# Nanobody mutants against a DUF6504 domain-containing protein

The target was a DUF6504 domain-containing protein from Bacillota.

Target sequence: MRLVDRPISVAAPGGRPAAFTWRGRTLTVGAVLEVWADTGEWWRGEPEKIFYRLTAAGGLYELYFEPSSAGWHLYKVYD

Starting nanobody, numbered sequentially along the chain: EVQLVESGGGLVQAGGSLGLSCSASGLTSPPVIMGWYRQAPGKQREFVARIDKGGNTNYADTVKGRFTISRDNAKNTVYLQMNSLKPEDTAVYYCSSVGLDSGMYWGQGTLVTVSS

Predicted structure:
Amino acid sequence: MRLVDRPISVAAPGGRPAAFTWRGRTLTVGAVLEVWADTGEWWRGEPEKIFYRLTAAGGLYELYFEPSSAGWHLYKVYD
Amino acid sequence: EVQLVESGGGLVQAGGSLGLSCSASGLTSPPVIMGWYRQAPGKQREFVARIDKGGNTNYADTVKGRFTISRDNAKNTVYLQMNSLKPEDTAVYYCSSVGLDSGMYWGQGTLVTVSS
């Protein structure tokens, strides 16, 4: 597993992540396996985050959404 | 189709209290997380409180000790009790819900105005 934590573009019609772009490829989300909320590093002023553990293109990924900014990040990639 | 409906907003004097509720319908599975956000004019949407299925809560520092979130899992309903209200709490309050088979859904918002 690799920690990435970088902004990415996510297609989320109806609010559900459906596809995201990583290293120049658009990966279609298969299943959302787990959803949870976390503050991250609250002492640094990080906002609330909604994490998604999901499958895409035969791989396993963790994304998170920041409701305050409407931004998405790729958090972890499981090799 | 999933629909979140907030109620309880209105005008209240500083120091007063107000209770909000939000019911989720049309869900294919129970929400994992329900919460409240707020947006004042000219500002970004701000986290207020969240509660997960197990009852674990988190609050923004600006509301700790004054606001209480709770949920009724059987009714897919979340509540926000707001005490000791301040003019700075004036905002449109949005209910949120997210689950495994559904995305993050938002209500249309309910206006809370706190007069000095």

All structures and interface effects described here were predicted by computation, not measured.

## CDR1, CDR2 and the edge of CDR3

The first mutant, compared with the starting nanobody as the reference, was I33D in CDR1, where isoleucine rested against target W36 and A37. Predicted binding was weaker. The mutant could not be placed reliably on the target, so its contacts were unknown, but a charged carboxylate probably suited this nonpolar contact poorly.

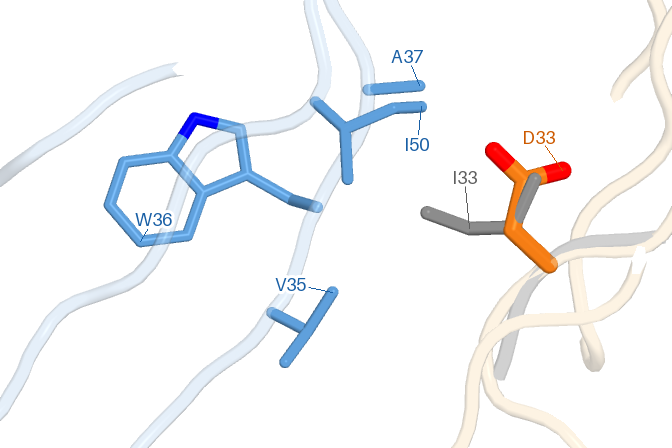
I33D overlaid on the reference pose near target V35, W36, A37 and I50, with the old side chain gray, the new one orange and target residues blue. These views use one predicted model apiece and draw its polar contacts as dashes; the text follows the consensus of the predictions, so the two can differ.

G103N/Y105R changed CDR3, where G103 grazed target G14, G15 and R16, and Y105 grazed G14. The pair was expected to hurt binding. Its position on the target was uncertain, and neither mutation could be singled out.

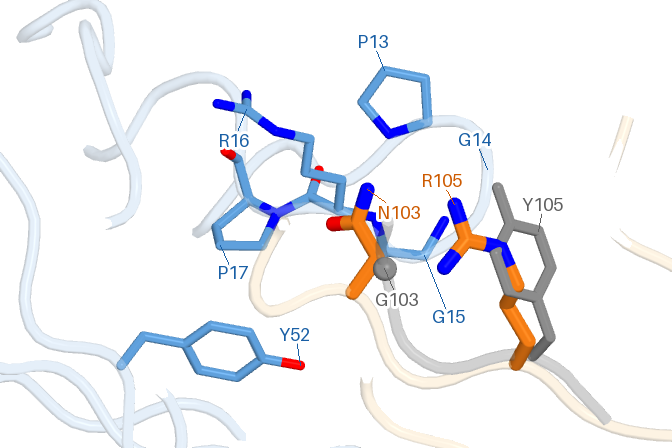
G103N/Y105R overlaid on the reference pose beside target G14, G15, R16 and Y52.

R50S/G103L altered the same glycine along with CDR2 residue R50, which lay against target A37 and E48 and formed a salt bridge with E48. The predicted effect was negative, and no dependable complex emerged. Serine could not have kept the salt bridge, though the leucine may also have contributed.

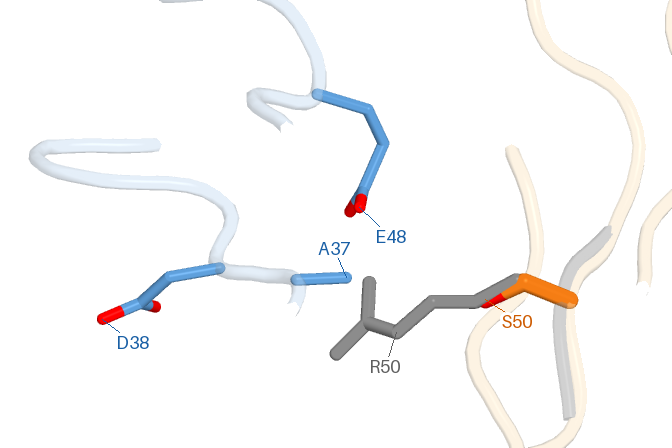
R50S overlaid on the reference pose near target A37, D38 and E48.

I33P put proline in place of the isoleucine touching target W36 and A37. It was predicted to destabilize the complex. The binding geometry was unresolved; proline may have offered too little reach or distorted the backbone.

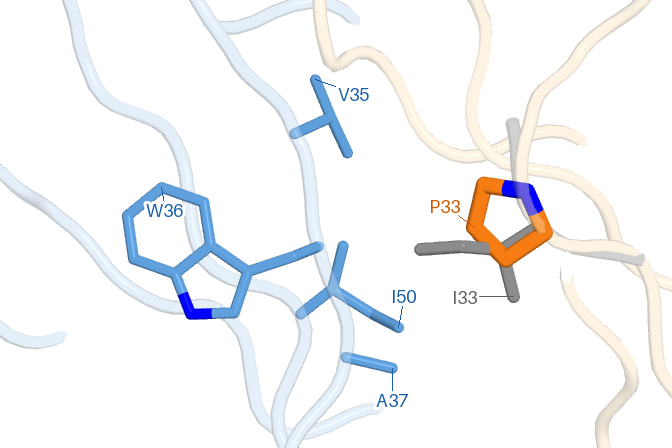
I33P overlaid on the reference pose near target V35, W36, A37 and I50.

R50Q/Y105F replaced the arginine paired with target E48 and the tyrosine skimming target G14. This mutant was predicted to bind more weakly and had no trustworthy placement. Glutamine can form hydrogen bonds but lacks the charge, a plausible cause that could not be separated from Y105F.

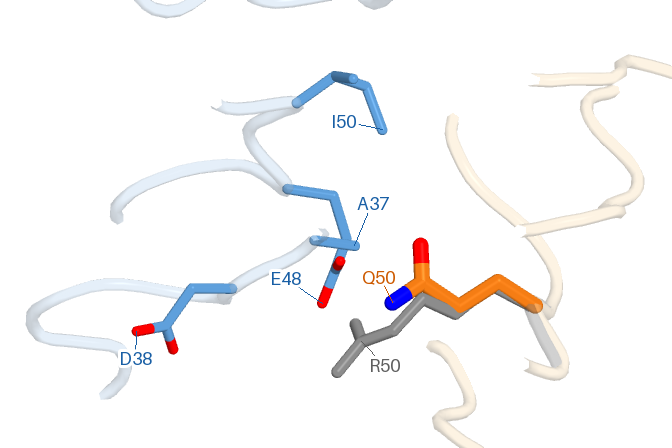
R50Q overlaid on the reference pose near target A37, D38, E48 and I50.

In I33M/Y105D, the original residues had touched target W36 and A37, and more faintly G14, respectively. Predicted binding fell, again without a reliable arrangement. Flexible methionine may have fitted less well than branched isoleucine, or the new aspartate may have been responsible.

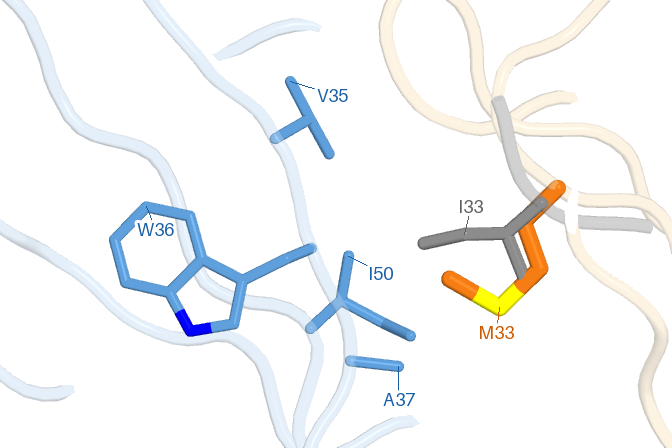
I33M with target V35, W36, A37 and I50.

## CDR2 and its CDR3 companions

R50K exchanged the arginine bridging to target E48 for another positive residue. The mutation was expected to hurt, and the complex was poorly defined. Charge alone therefore seemed insufficient: arginine's longer reach and flat guanidinium group, which can donate several hydrogen bonds, probably mattered too.

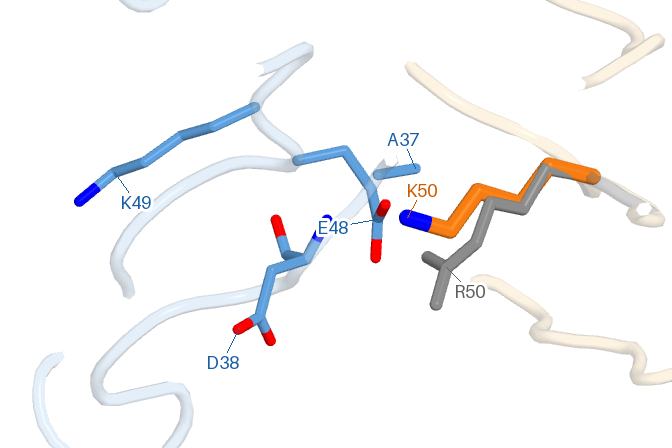
R50K overlaid on the reference pose near target A37, D38, E48 and K49.

R50L/D101S removed that arginine and a CDR3 aspartate in marginal contact with target R16. The pair was predicted to destabilize the complex, and gave no credible contacts. Leucine offered target E48 no polar partner, while serine gave up any attraction to R16; either could have counted.

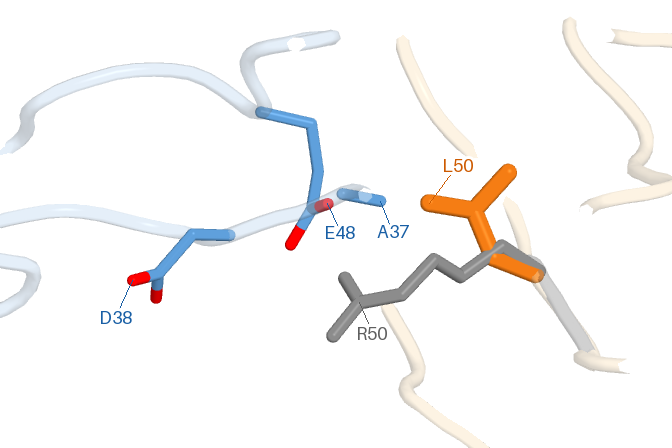
R50L overlaid on the reference pose near target A37, D38 and E48.

K53L/N58Y lay wholly within CDR2, where K53 had no consistent target contact and N58 was hydrogen-bonded to target E48. Weaker binding was predicted. With the placement uncertain, the contacts offered no explanation, although tyrosine may have been too bulky.

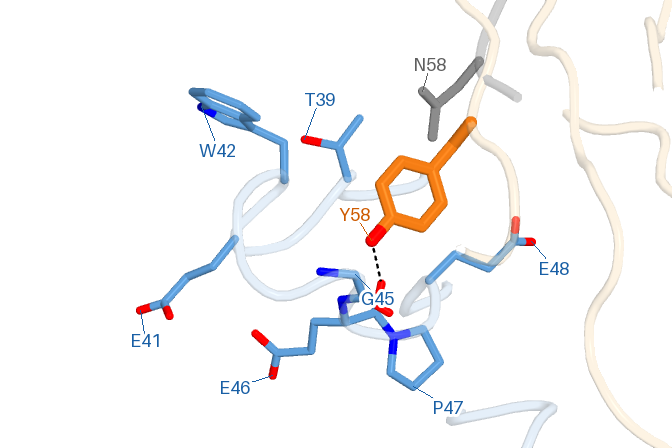
N58Y with target T39, E41, W42 and E48.

G103L was next made alone, at the glycine brushing target G14, G15 and R16. Its predicted effect was negative, and the nanobody found no convincing position. Together with the earlier mutants, this suggested that the site had little room for a side chain or needed glycine's backbone flexibility.

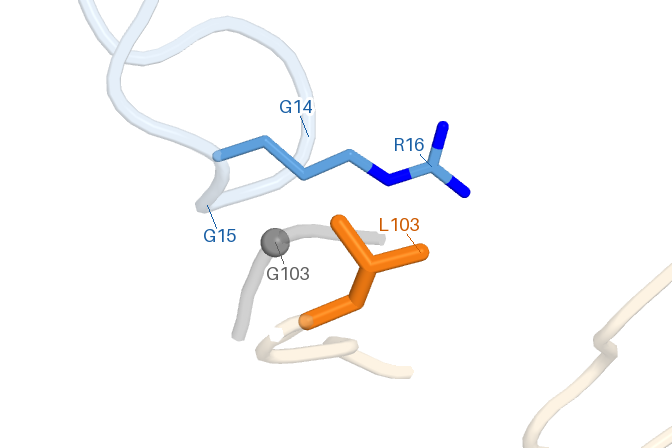
G103L with target G14, G15 and R16.

R50N/L100M changed the salt-bridging arginine and a CDR3 leucine that sat against target E34 and V35. The mutant was predicted to bind more weakly. No firm geometry was available; losing arginine was a likely cause, but the methionine's share was unknown.

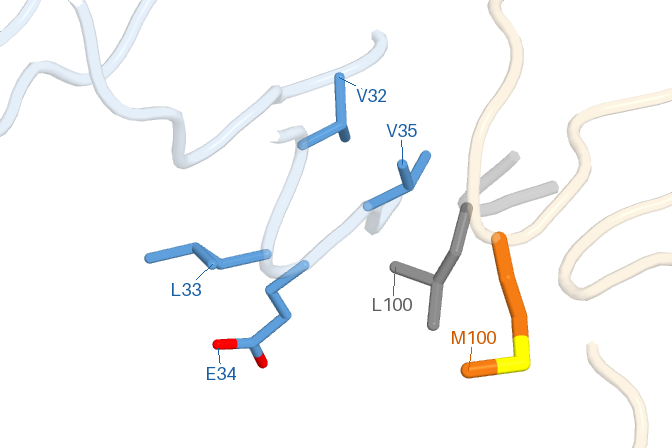
L100M overlaid on the reference pose near target V32, L33, E34 and V35.

## CDR3 and the target's hydrophobic surface

M104F replaced the CDR3 methionine lying on target I50, F65 and P67. Predicted binding was much stronger, and this mutant became the reference. F104 kept those contacts, and its backbone formed a hydrogen bond with the backbone of target G15. In the nanobody framework, Q44 now touched target S68 and hydrogen-bonded to its backbone, while the R45 backbone also bonded to S68. The rigid aromatic ring probably filled the hydrophobic patch better and helped seat the adjoining framework.

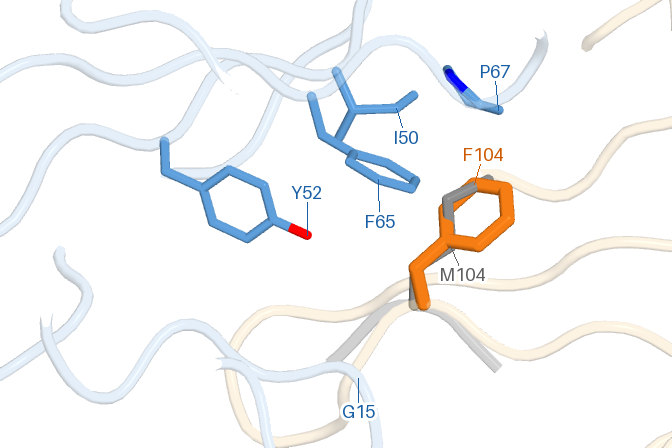
M104F with target G15, I50, Y52, F65 and P67.

V32Q/L100I followed. In the new reference, nanobody V32 only grazed target V35, while L100 contacted target V32, L33 and E34. The pair was predicted to stabilize the complex and was carried forward as the reference. Q32 remained peripheral, I100 lay against target E34 and V35, and nanobody I33 gained contact with target I50. Isoleucine's branching near the backbone may have suited the target strand, but neither mutation was tested alone.

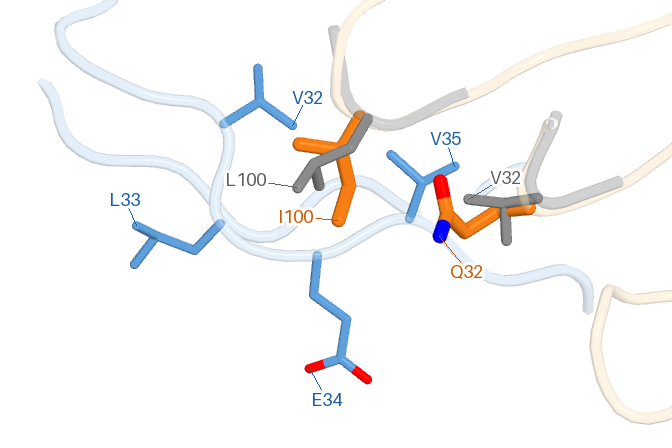
L100I/V32Q with target V32, L33, E34 and V35.

I100L/F104M restored the original residues at both sites, where I100 touched target E34 and V35, and F104 covered target I50, F65 and P67 and bonded to G15. The predicted effect was strongly negative. L100 and M104 kept the same partners, including the G15 backbone bond, but nanobody R45 lost its bond to target S68. The G15 bond thus did not require phenylalanine. Given the earlier result for M104F alone, a poorer fit in the hydrophobic patch probably explained much of the loss.

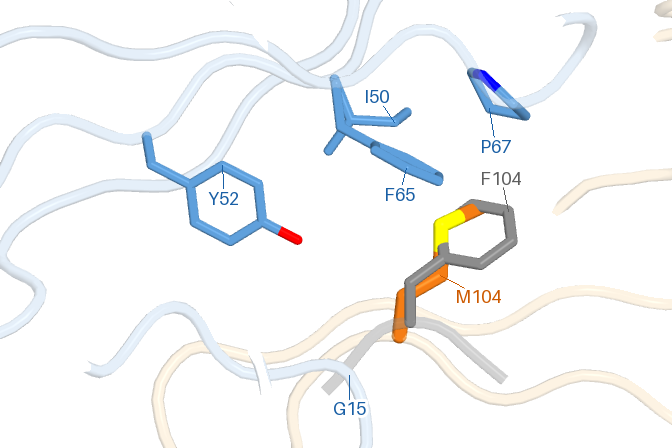
F104M with target G15, I50, Y52, F65 and P67.

## Around target E48 and the L33–V35 strand

N58A/Y105T removed the asparagine hydrogen-bonded to target E48 and the tyrosine lightly touching target G14. This mutant was predicted to bind more tightly and became the reference. A58 only brushed target T39, and T105 had no persistent contact. Nanobody I33 also lost touch with target I50, as did I100 with target V35. These contacts did not explain the gain, which could have come from either mutation, but the N58 hydrogen bond appeared dispensable.

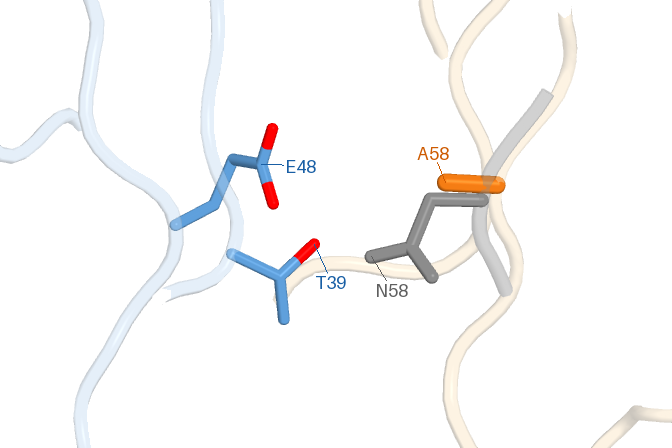
N58A with target T39 and E48.

R50N/I100F changed R50, which now hydrogen-bonded to target T39 in addition to its A37 contact and E48 salt bridge, and I100, which rested on target L33 and E34. Predicted binding was far weaker. N50 retained only a hydrogen bond to E48. F100 touched target L33, E34 and V35 and made a backbone hydrogen bond to target R16. Those added contacts probably could not make up for the lost arginine, although the larger ring may itself have been unfavorable.

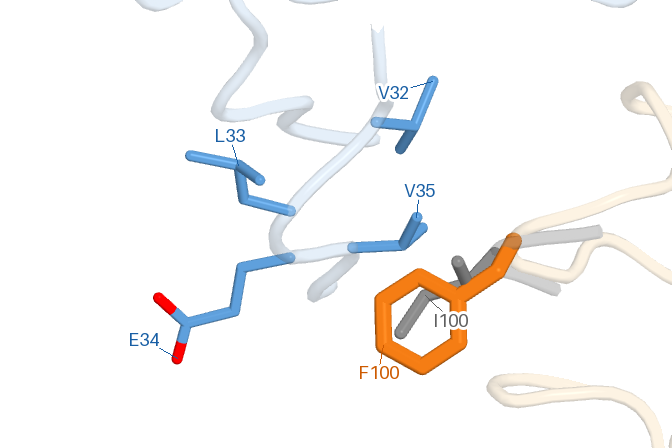
I100F with target V32, L33, E34 and V35.

## The interface as a whole

The best design overall carried V32Q/N58A/L100I/M104F/Y105T. It was predicted to bind much more tightly than the starting nanobody, with moderate confidence in the modelled interface.

Final sequence: EVQLVESGGGLVQAGGSLGLSCSASGLTSPPQIMGWYRQAPGKQREFVARIDKGGNTAYADTVKGRFTISRDNAKNTVYLQMNSLKPEDTAVYYCSSVGIDSGFTWGQGTLVTVSS

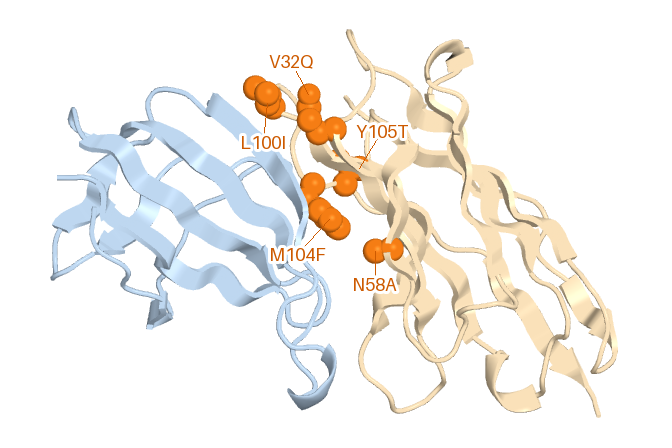
The final complex, with the target pale blue, the nanobody pale orange and the side chains that differ from the start as orange spheres.

The predictions favored a hydrophobic CDR3 face, above all an aromatic F104 over target I50, F65 and P67. Beside it, nanobody V98 met target V35, I50 and Y52, and the branched I100 met target L33 and E34. They also favored isoleucine at nanobody position 33, against target W36 and A37, and arginine at position 50, paired with target E48. Every mutant that changed either residue had weaker predicted binding, even the conservative R50K.

Framework residues completed the modelled interface, though none was mutated: Y37 and W106 against target P67, F47 against target E48, D61 against target W42, and the R45 backbone bonded to target S68.

The predictions argued against aspartate or proline at nanobody position 33, a shorter or neutral residue at 50, and a bulky replacement for G103. Small residues at 58 and 105 were favored as a pair, even at the cost of a hydrogen bond.